The target was an RrF2 family transcriptional regulator from Fusobacterium. Its binding site was a largely helical surface, bordered by loops and short strands, where exposed hydrophobic side chains lay among polar and charged ones.

Target sequence: MKVTKETYYAIKMLKYLSKAGNEKVVPAREISNNEIPFIFALRILSKLVDKGLLESFRGTKGGFRLKKDEISYYEIIKVIQPDFNTLKYMKNIKKNDELILEFKNIRNEIDESLKKMKITKINSSI

The starting design was a minibinder of 83 residues: NDLVRLRVEFEVRFPDGHVIIWTYPFDFKNEEEGEEEIEELVRQFRELKEEEDDDDDDDDDDDLKRRLRIFDANGKLLVSVKQ

This is the structural model for those sequences.
């Protein structure tokens, strides 16, 4: 299990967008906030648009907006790092091998935890 | 040749074939800062192909095709690189 730089930044940018308030379109420079290399941020944003987590807008007031009110870490990881918890083991192991089933159960617990970790749009009182 | 103001275009071709171009102005105190940023933006763009992950899994393989273009204040093309 490895959290790539791309996954890390994707979650950071989506968290920033969730704080921006309802329906606000946020420019890419504000999302990257000098913490994320700008072009690397654009690449990640393009993936998120492609997979339906963000929508993009052109023009002088252009930028990005969350397309969903709630996004789990599981959803983000499936988009950005789809092999995140792929279980790799030797071929020729029986389908119902007891040891492999133990690791599959651990993987499933990880997946369920990721589904519970969510980014939500919030009413900003700030 | 006026590098204190740049127009940066990030082009994305989506799997269905449509294209979106995201355009960003950059302003600098002097031409040296503009030149440094051009080099840095190109470096970042090239890194899009280089994962930190040593596995040969395709976790960053998507069907998107991307191009970076950078223009000076007069509309002169300074950089065009693609993936």
């Amino acid at each position: 299990m490895k959290v790539t730089k791309e996954t890390y930044y994707a979650i950071k940018m989506l968290k920033y967008l969730s704080k921006a308030g309802n329906e606000k379109v946020v420019p890419a420079r504000e999302i990257s906030n000098n913490e994320i290399p700008f072009i690397f941020a654009l690449r990640i944003l393009s993936k998120l648009v492609d997979k339906g987590l963000l929508e993009s807008f052109r023009g002088t007031k252009g930028g990005f907006r969350l397309k969903k009110d709630e996004i789990s870490y599981y959803e983000i990881i499936k988009v950005i790092q789809p092999d995140f918890n792929t279980l790799k083991y030797m071929k020729n192991i029986k389908k119902n091998d007891e040891l492999i089933l133990e690791f599959k159960n651990i993987r499933n617990e990880i997946d369920e935890s990721l589904k519970k970790m969510k980014i939500t749009k919030i009413n900003s009182s700030i | 040749n006026d590098l204190v103001r740049l127009r940066v275009e990030f082009e994305v071709r989506f799997p269905d074939g449509h294209v979106i171009i995201w355009t960003y102005p950059f302003d600098f105190k002097n031409e040296e800062e503009g030149e440094e940023e051009i080099e840095e933006l190109v470096r970042q763009f090239r890194e899009l192909k280089e994962e930190e992950d040593d596995d040969d899994d395709d976790d960053d393989d998507d069907d998107l095709k991307r191009r970076l273009r950078i223009f000076d204040a007069n509309g002169k093309l300074l950089v065009s690189v693609k993936q």

All effects on binding, like the structures behind them, were predicted by computation and not measured in experiments. In each trial, a script made one or more swaps in the best binder so far, called the template.

## Trial 1: Position 26

The loop swap p.Phe26Leu was computed to be unfavorable. Binder Phe26 had rested against target Arg29 and Phe38, whereas the variant could not be placed reliably. A flat aromatic ring suits both an arginine and another ring, so the smaller, branched leucine probably made a poorer partner.

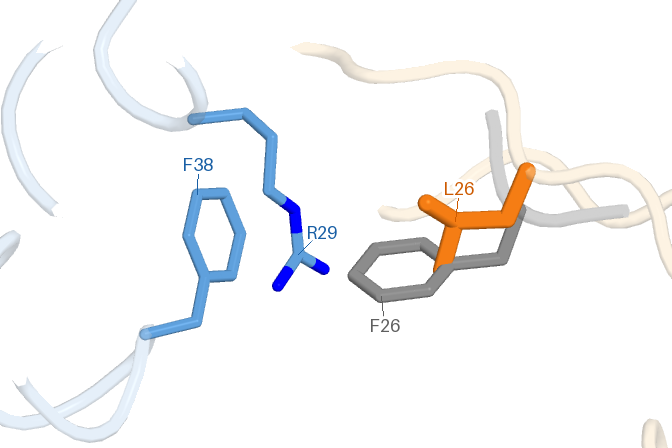
The swap p.Phe26Leu, with the old side chain in gray, the new one in orange, and target Arg29 and Phe38 in blue. Dashes in these pictures mark polar contacts in a single prediction; the description keeps to bonds found in a majority of the models.

## Trial 2: Positions 10, 21, 22 and 24

With p.Phe10Asp/p.Ile21Leu/p.Trp22Phe/p.Tyr24Leu, predicted affinity was far lower. In the template, binder Phe10 covered target Ile39 and Leu42, binder Trp22 reached target Ser46, Ser56 and Phe64, and binder Tyr24 met target Ala28, Phe38 and Leu42. No dependable pose emerged for the variant. Putting aspartate against a hydrophobic patch was a plausible cause, although no swap was isolated.

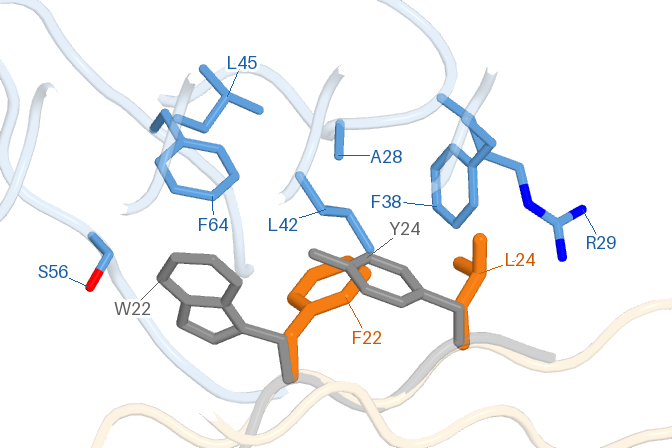
The swaps p.Trp22Phe/p.Tyr24Leu, laid onto the template's pose, with target residues including Phe38, Leu42 and Phe64.

## Trial 3: Positions 20, 22, 24 and 61

The combination p.Ile20Val/p.Trp22Leu/p.Tyr24Pro/p.Asp61Asn scored far above the starting design and became the template. The binder shifted on the target. In its second strand, Ile20 had leaned on target Arg58, but Val20 lay against target Ser46, Val49 and Asp50. Binder Leu22 kept tryptophan's contacts with target Ser46 and Phe64 and added Leu42 and Leu45.

In the binder's loops, Pro24 still met target Phe38 and Leu42, while Asn61 only grazed target Lys47. Smaller side chains may have let the strand settle along the target helix, even at the cost of a backbone hydrogen bond to target Arg58, but the credit belonged to the whole set.

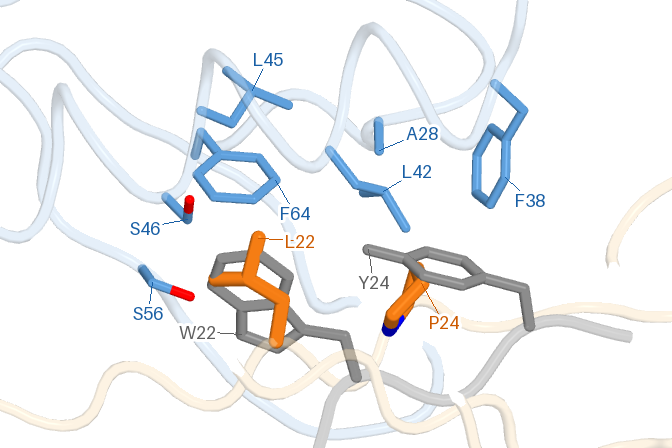
The swaps p.Trp22Leu/p.Tyr24Pro near target Phe38, Leu42, Leu45, Ser46 and Phe64.

## Trial 4: Positions 44, 48, 56 and 68

The set p.Gln44Leu/p.Leu48Tyr/p.Asp56Ser/p.Leu68Phe was predicted to be severely damaging. On the binder's helix, Gln44 had hydrogen-bonded to the backbone of target Phe38 and Ile39, and Leu48 had fitted against target Ile39, Phe40 and Arg43. Binder Leu68 also touched target Ile39. The variant's placement was uncertain, but two bulkier rings may have crowded this region, and leucine could not supply glutamine's side-chain hydrogen bonds.

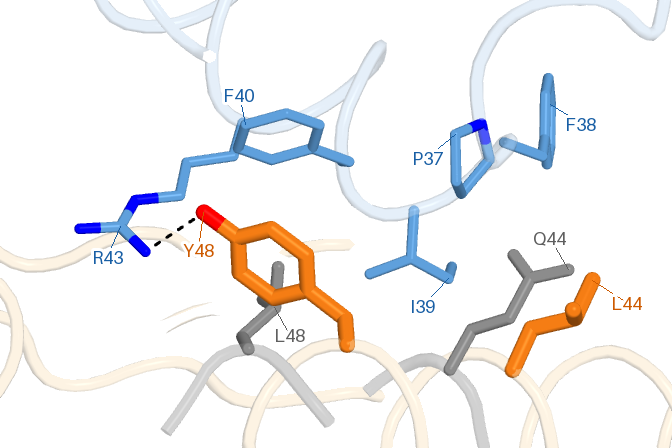
The swaps p.Gln44Leu/p.Leu48Tyr beside target Pro37, Phe38, Ile39, Phe40 and Arg43.

## Trial 5: Position 60

The swap p.Asp60Pro was predicted to be tolerated, with no clear gain, and was not kept. Binder Asp60, in an acidic loop, had lacked a stable partner. Proline touched target Pro82, and neighboring binder Asn61 gained hydrogen bonds to target Glu6 and Lys47. These additions brought no evident benefit, perhaps because the loop remained mobile.

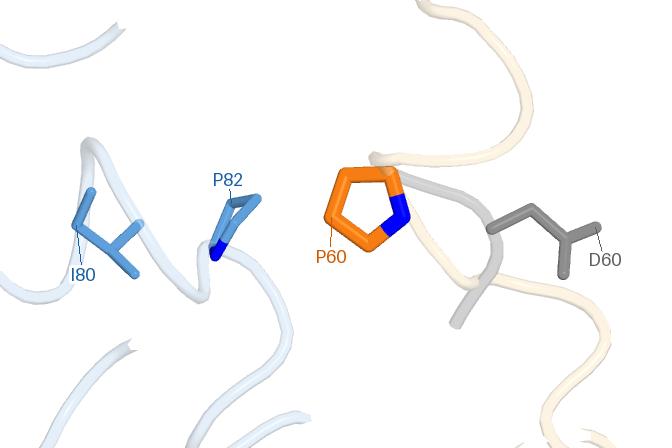
The swap p.Asp60Pro with target Ile80 and Pro82.

## Trial 6: Position 68

Predicted affinity was essentially unchanged by p.Leu68Met, so the template kept leucine. From the binder's third strand, both side chains reached target Ile39. Methionine is flexible, hydrophobic and close to leucine in size, which probably let it do the same job.

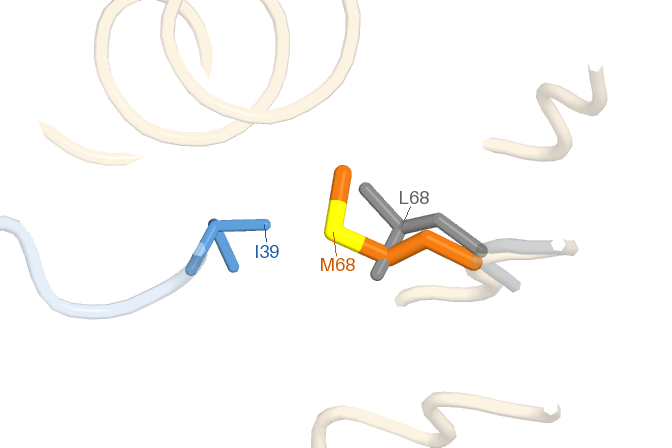
The swap p.Leu68Met next to target Ile39.

## Trial 7: Positions 14, 25, 44 and 61

The variant p.Phe14Tyr/p.Pro25Glu/p.Gln44Met/p.Asn61Arg scored about level with the template and was set aside. Binder Phe14 had contacted target Ser46, Lys47 and Asp50, and tyrosine retained only the last. Binder Glu25 met target Gly59 as well as Thr60, while binder Arg61 hardly engaged. Binder Met44 gave up glutamine's hydrogen bonds but lay against target Pro37, Phe38 and Ile39. Those bonds therefore seemed dispensable here, although the other swaps could have masked a cost.

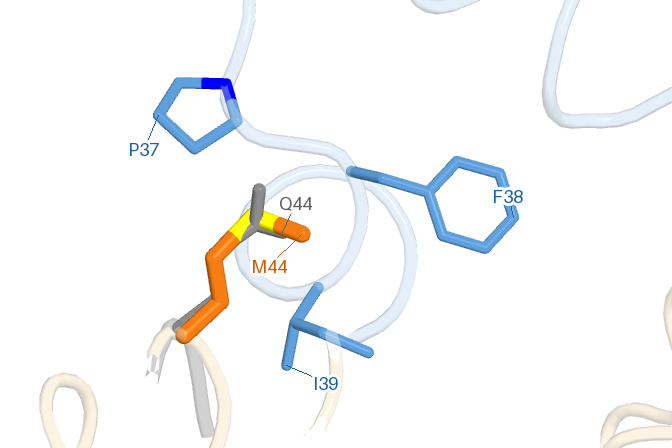
The swap p.Gln44Met alongside target Pro37, Phe38 and Ile39.

## Trial 8: Position 12

The single swap p.Val12Asn gave a much poorer predicted binder. Val12, in the binder's first strand, had sat against target Ser46, and the variant had no trustworthy pose. Valine favors strand geometry and offers a compact nonpolar surface, and asparagine may have sacrificed both properties.

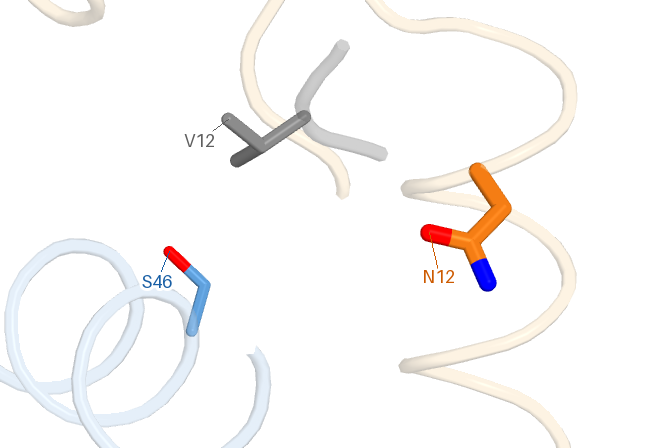
The swap p.Val12Asn, superimposed on the template's pose, near target Ser46.

## Trial 9: Position 24

The swap p.Pro24Met was computed to be neutral and was not carried forward. Methionine in this binder loop touched target Phe38 and Leu42, just as proline had. Either nonpolar side chain apparently served that patch, and new contacts in the binder's acidic loop made no clear difference.

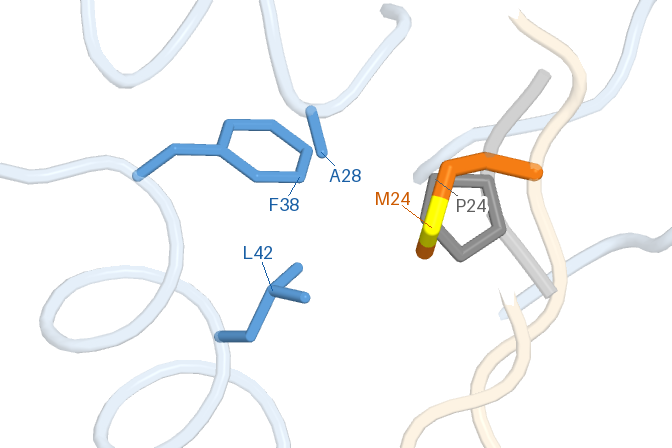
The swap p.Pro24Met with target Ala28, Phe38 and Leu42.

## Trial 10: Position 61

After p.Asn61Glu, predicted affinity stayed about the same, and the template was retained. Binder Asn61 had only brushed target Lys47. Glutamate formed a salt bridge with that lysine but also approached the negatively charged target Glu6, so attraction and repulsion may have cancelled.

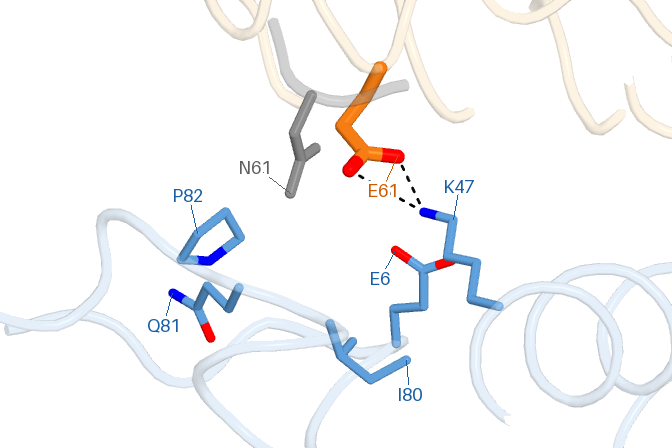
The swap p.Asn61Glu among target Glu6, Lys47, Ile80, Gln81 and Pro82.

## Trial 11: Position 66

The swap p.Arg66Trp was computed to be strongly unfavorable. Arg66, in the binder's third strand, had stood near target Arg43, yet removing this apparent repulsion left no reliable pose. The contacts did not explain the result. One possibility was that the rigid indole could not fit where flexible arginine had.

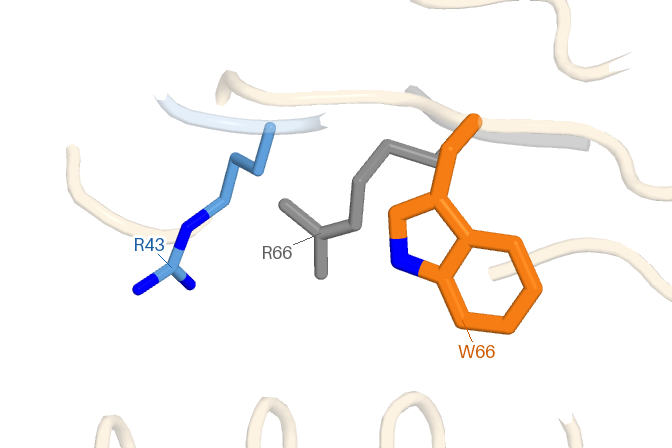
The swap p.Arg66Trp, overlaid on the template's pose, beside target Arg43.

## Trial 12: Position 12

The swap p.Val12His was predicted to be advantageous and entered the template. Where valine had simply touched target Ser46, histidine hydrogen-bonded to it and also reached target Lys47. Since asparagine had fared badly here, polarity alone was an unlikely explanation. The imidazole ring probably combined packing surface with a well-placed polar atom.

The pose also shifted. Binder Asp16 gained a salt bridge to target Lys51, binder Val19 replaced its neighbor Val20 against target Ser46 and Val49, and binder His18 lost a hydrogen bond to target Asp50.

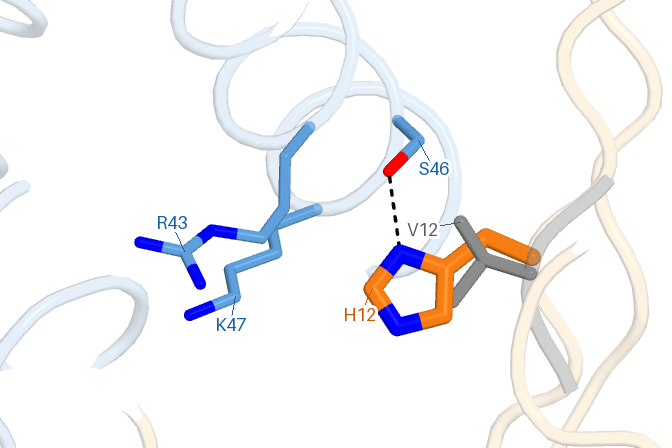
The swap p.Val12His facing target Arg43, Ser46 and Lys47.

## Trial 13: Positions 7, 22, 41 and 51

The combination p.Arg7Trp/p.Leu22Tyr/p.Leu41Ile/p.Glu51Ala scored below the new template. Binder Leu22 by now lay against target Arg58, as did its tyrosine replacement, and binder positions 7 and 51 lost only marginal contacts. On the binder's helix, Leu41 had spanned target Phe38 and Ile39, whereas isoleucine reached only Ile39. Thinner coverage of that patch may have contributed, though this swap was not tested alone.

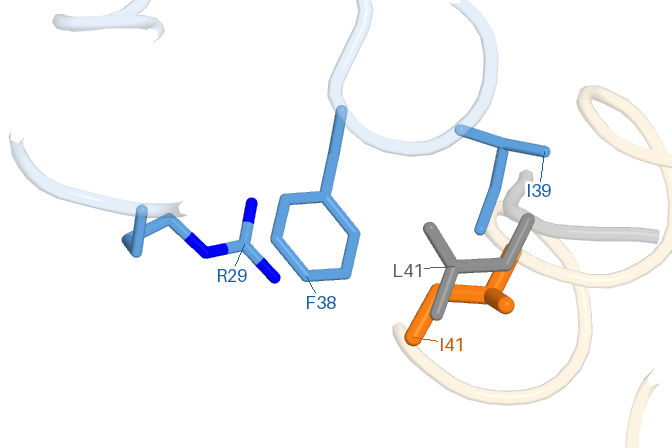
The swap p.Leu41Ile near target Arg29, Phe38 and Ile39.

## Trial 14: Position 60

Repeated on the His12 template, p.Asp60Pro lowered predicted affinity. Neither side chain held a lasting contact with the target, but the pose moved. Binder Val20 reclaimed target Ser46 and Val49 from binder Val19, and the salt bridge to target Lys51 disappeared. Proline may have acted indirectly, partly undoing the arrangement that came with His12, which would explain why it had been tolerated earlier.

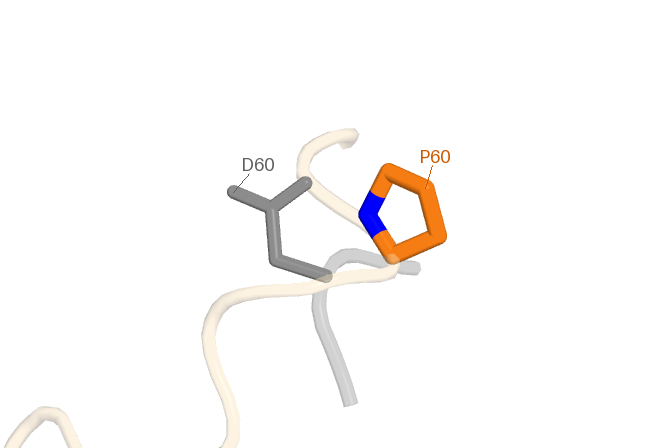
The swap p.Asp60Pro, with the old binder laid onto the new pose and no target residue near enough to draw.

## Trial 15: Positions 19, 44, 48 and 66

The variant p.Val19Thr/p.Gln44Met/p.Leu48Val/p.Arg66Asn was a far poorer predicted binder. In a shifted pose, binder Thr19 lost valine's contacts with target Ser46, Val49 and Asp50, and the salt bridge to target Lys51 broke. The shorter binder Val48 no longer reached target Arg43, which binder Asn66 merely skimmed. Binder Met44 again lacked glutamine's hydrogen bonds. Its tolerance in trial 7 cast suspicion on the other swaps, although the template had since changed.

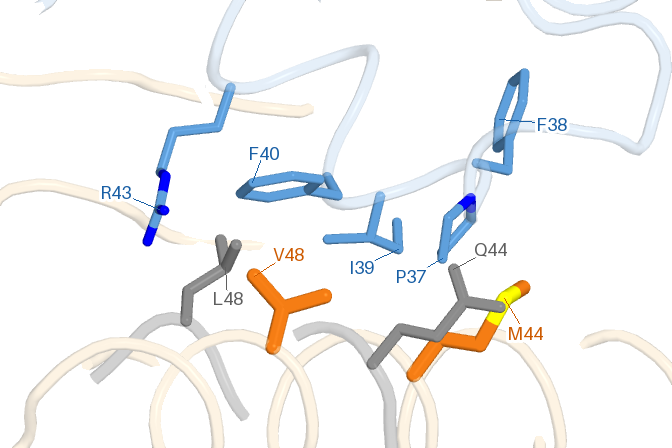
The swaps p.Gln44Met/p.Leu48Val with target Pro37, Phe38, Ile39, Phe40 and Arg43.

## Trial 16: Positions 21, 22, 25 and 26

Together, p.Ile21Val/p.Leu22Arg/p.Pro25Ser/p.Phe26Leu were predicted to be highly damaging. Binder Val21 kept target Ser46 and Phe64 but lost isoleucine's contact with target Leu42, and binder Arg22 brought positive charge beside target Arg58. Binder Ser25 lost proline's contact with target Thr60, while binder Leu26 scarcely reached target Arg29 and Phe38. That last loss agreed with trial 1, but reduced packing elsewhere and charge repulsion could also have contributed.

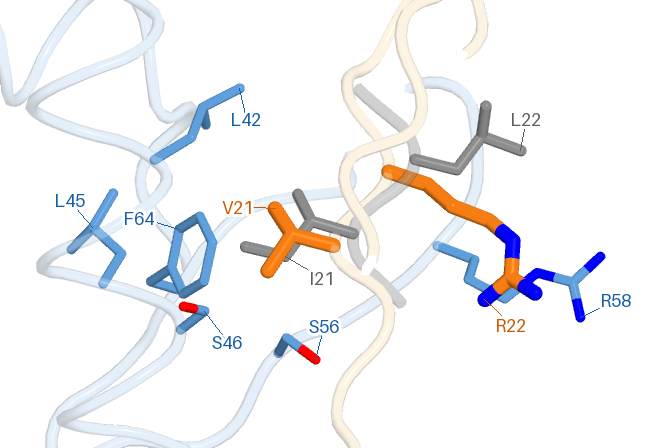
The swaps p.Ile21Val/p.Leu22Arg near target Leu42, Ser46, Arg58 and Phe64.

## What the predictions favored

The best design came from trial 12 and carried p.Val12His/p.Ile20Val/p.Trp22Leu/p.Tyr24Pro/p.Asp61Asn. It scored far above the starting design, and its interface was modelled with confidence.

Final sequence: NDLVRLRVEFEHRFPDGHVVILTPPFDFKNEEEGEEEIEELVRQFRELKEEEDDDDDDDDNDDLKRRLRIFDANGKLLVSVKQ

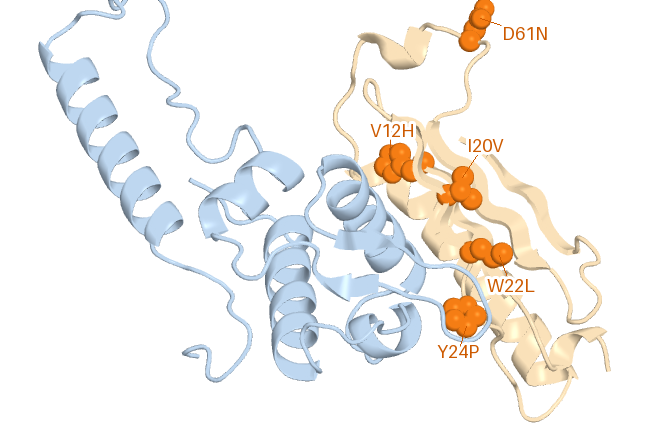
The whole final complex, with the target in pale blue, the binder in pale orange, and side chains that differ from the start as orange spheres.

The predictions favored close hydrophobic coverage of target Phe38, Ile39, Phe40 and Leu42, supplied by binder Phe10, Ile21, Leu41, Phe45 and Leu48. They preferred an aromatic ring at binder position 26, against target Arg29 and Phe38. Binder Gln44 added hydrogen bonds to the target backbone, though methionine was tolerated in one combination.

Around target Ser46 and Lys47, the preferred residue at binder position 12 was histidine, which could both pack and hydrogen-bond. It was accompanied by nonpolar binder Phe14 and Val19, and by acidic binder Asp16 opposite target Lys51. Smaller nonpolar side chains at binder positions 20, 22 and 24 were favored as a group, together with Asn61.

The predictions argued against asparagine at binder position 12, leucine at 26, tryptophan at 66 and, once His12 was present, proline at 60. Less directly, they discouraged charge against the hydrophobic patch, arginine beside target Arg58, and resizing binder Leu48. Extra contacts from the binder's acidic loop offered little, and the favored designs preserved the fit of the binder's strands and helix against the target's helical surface.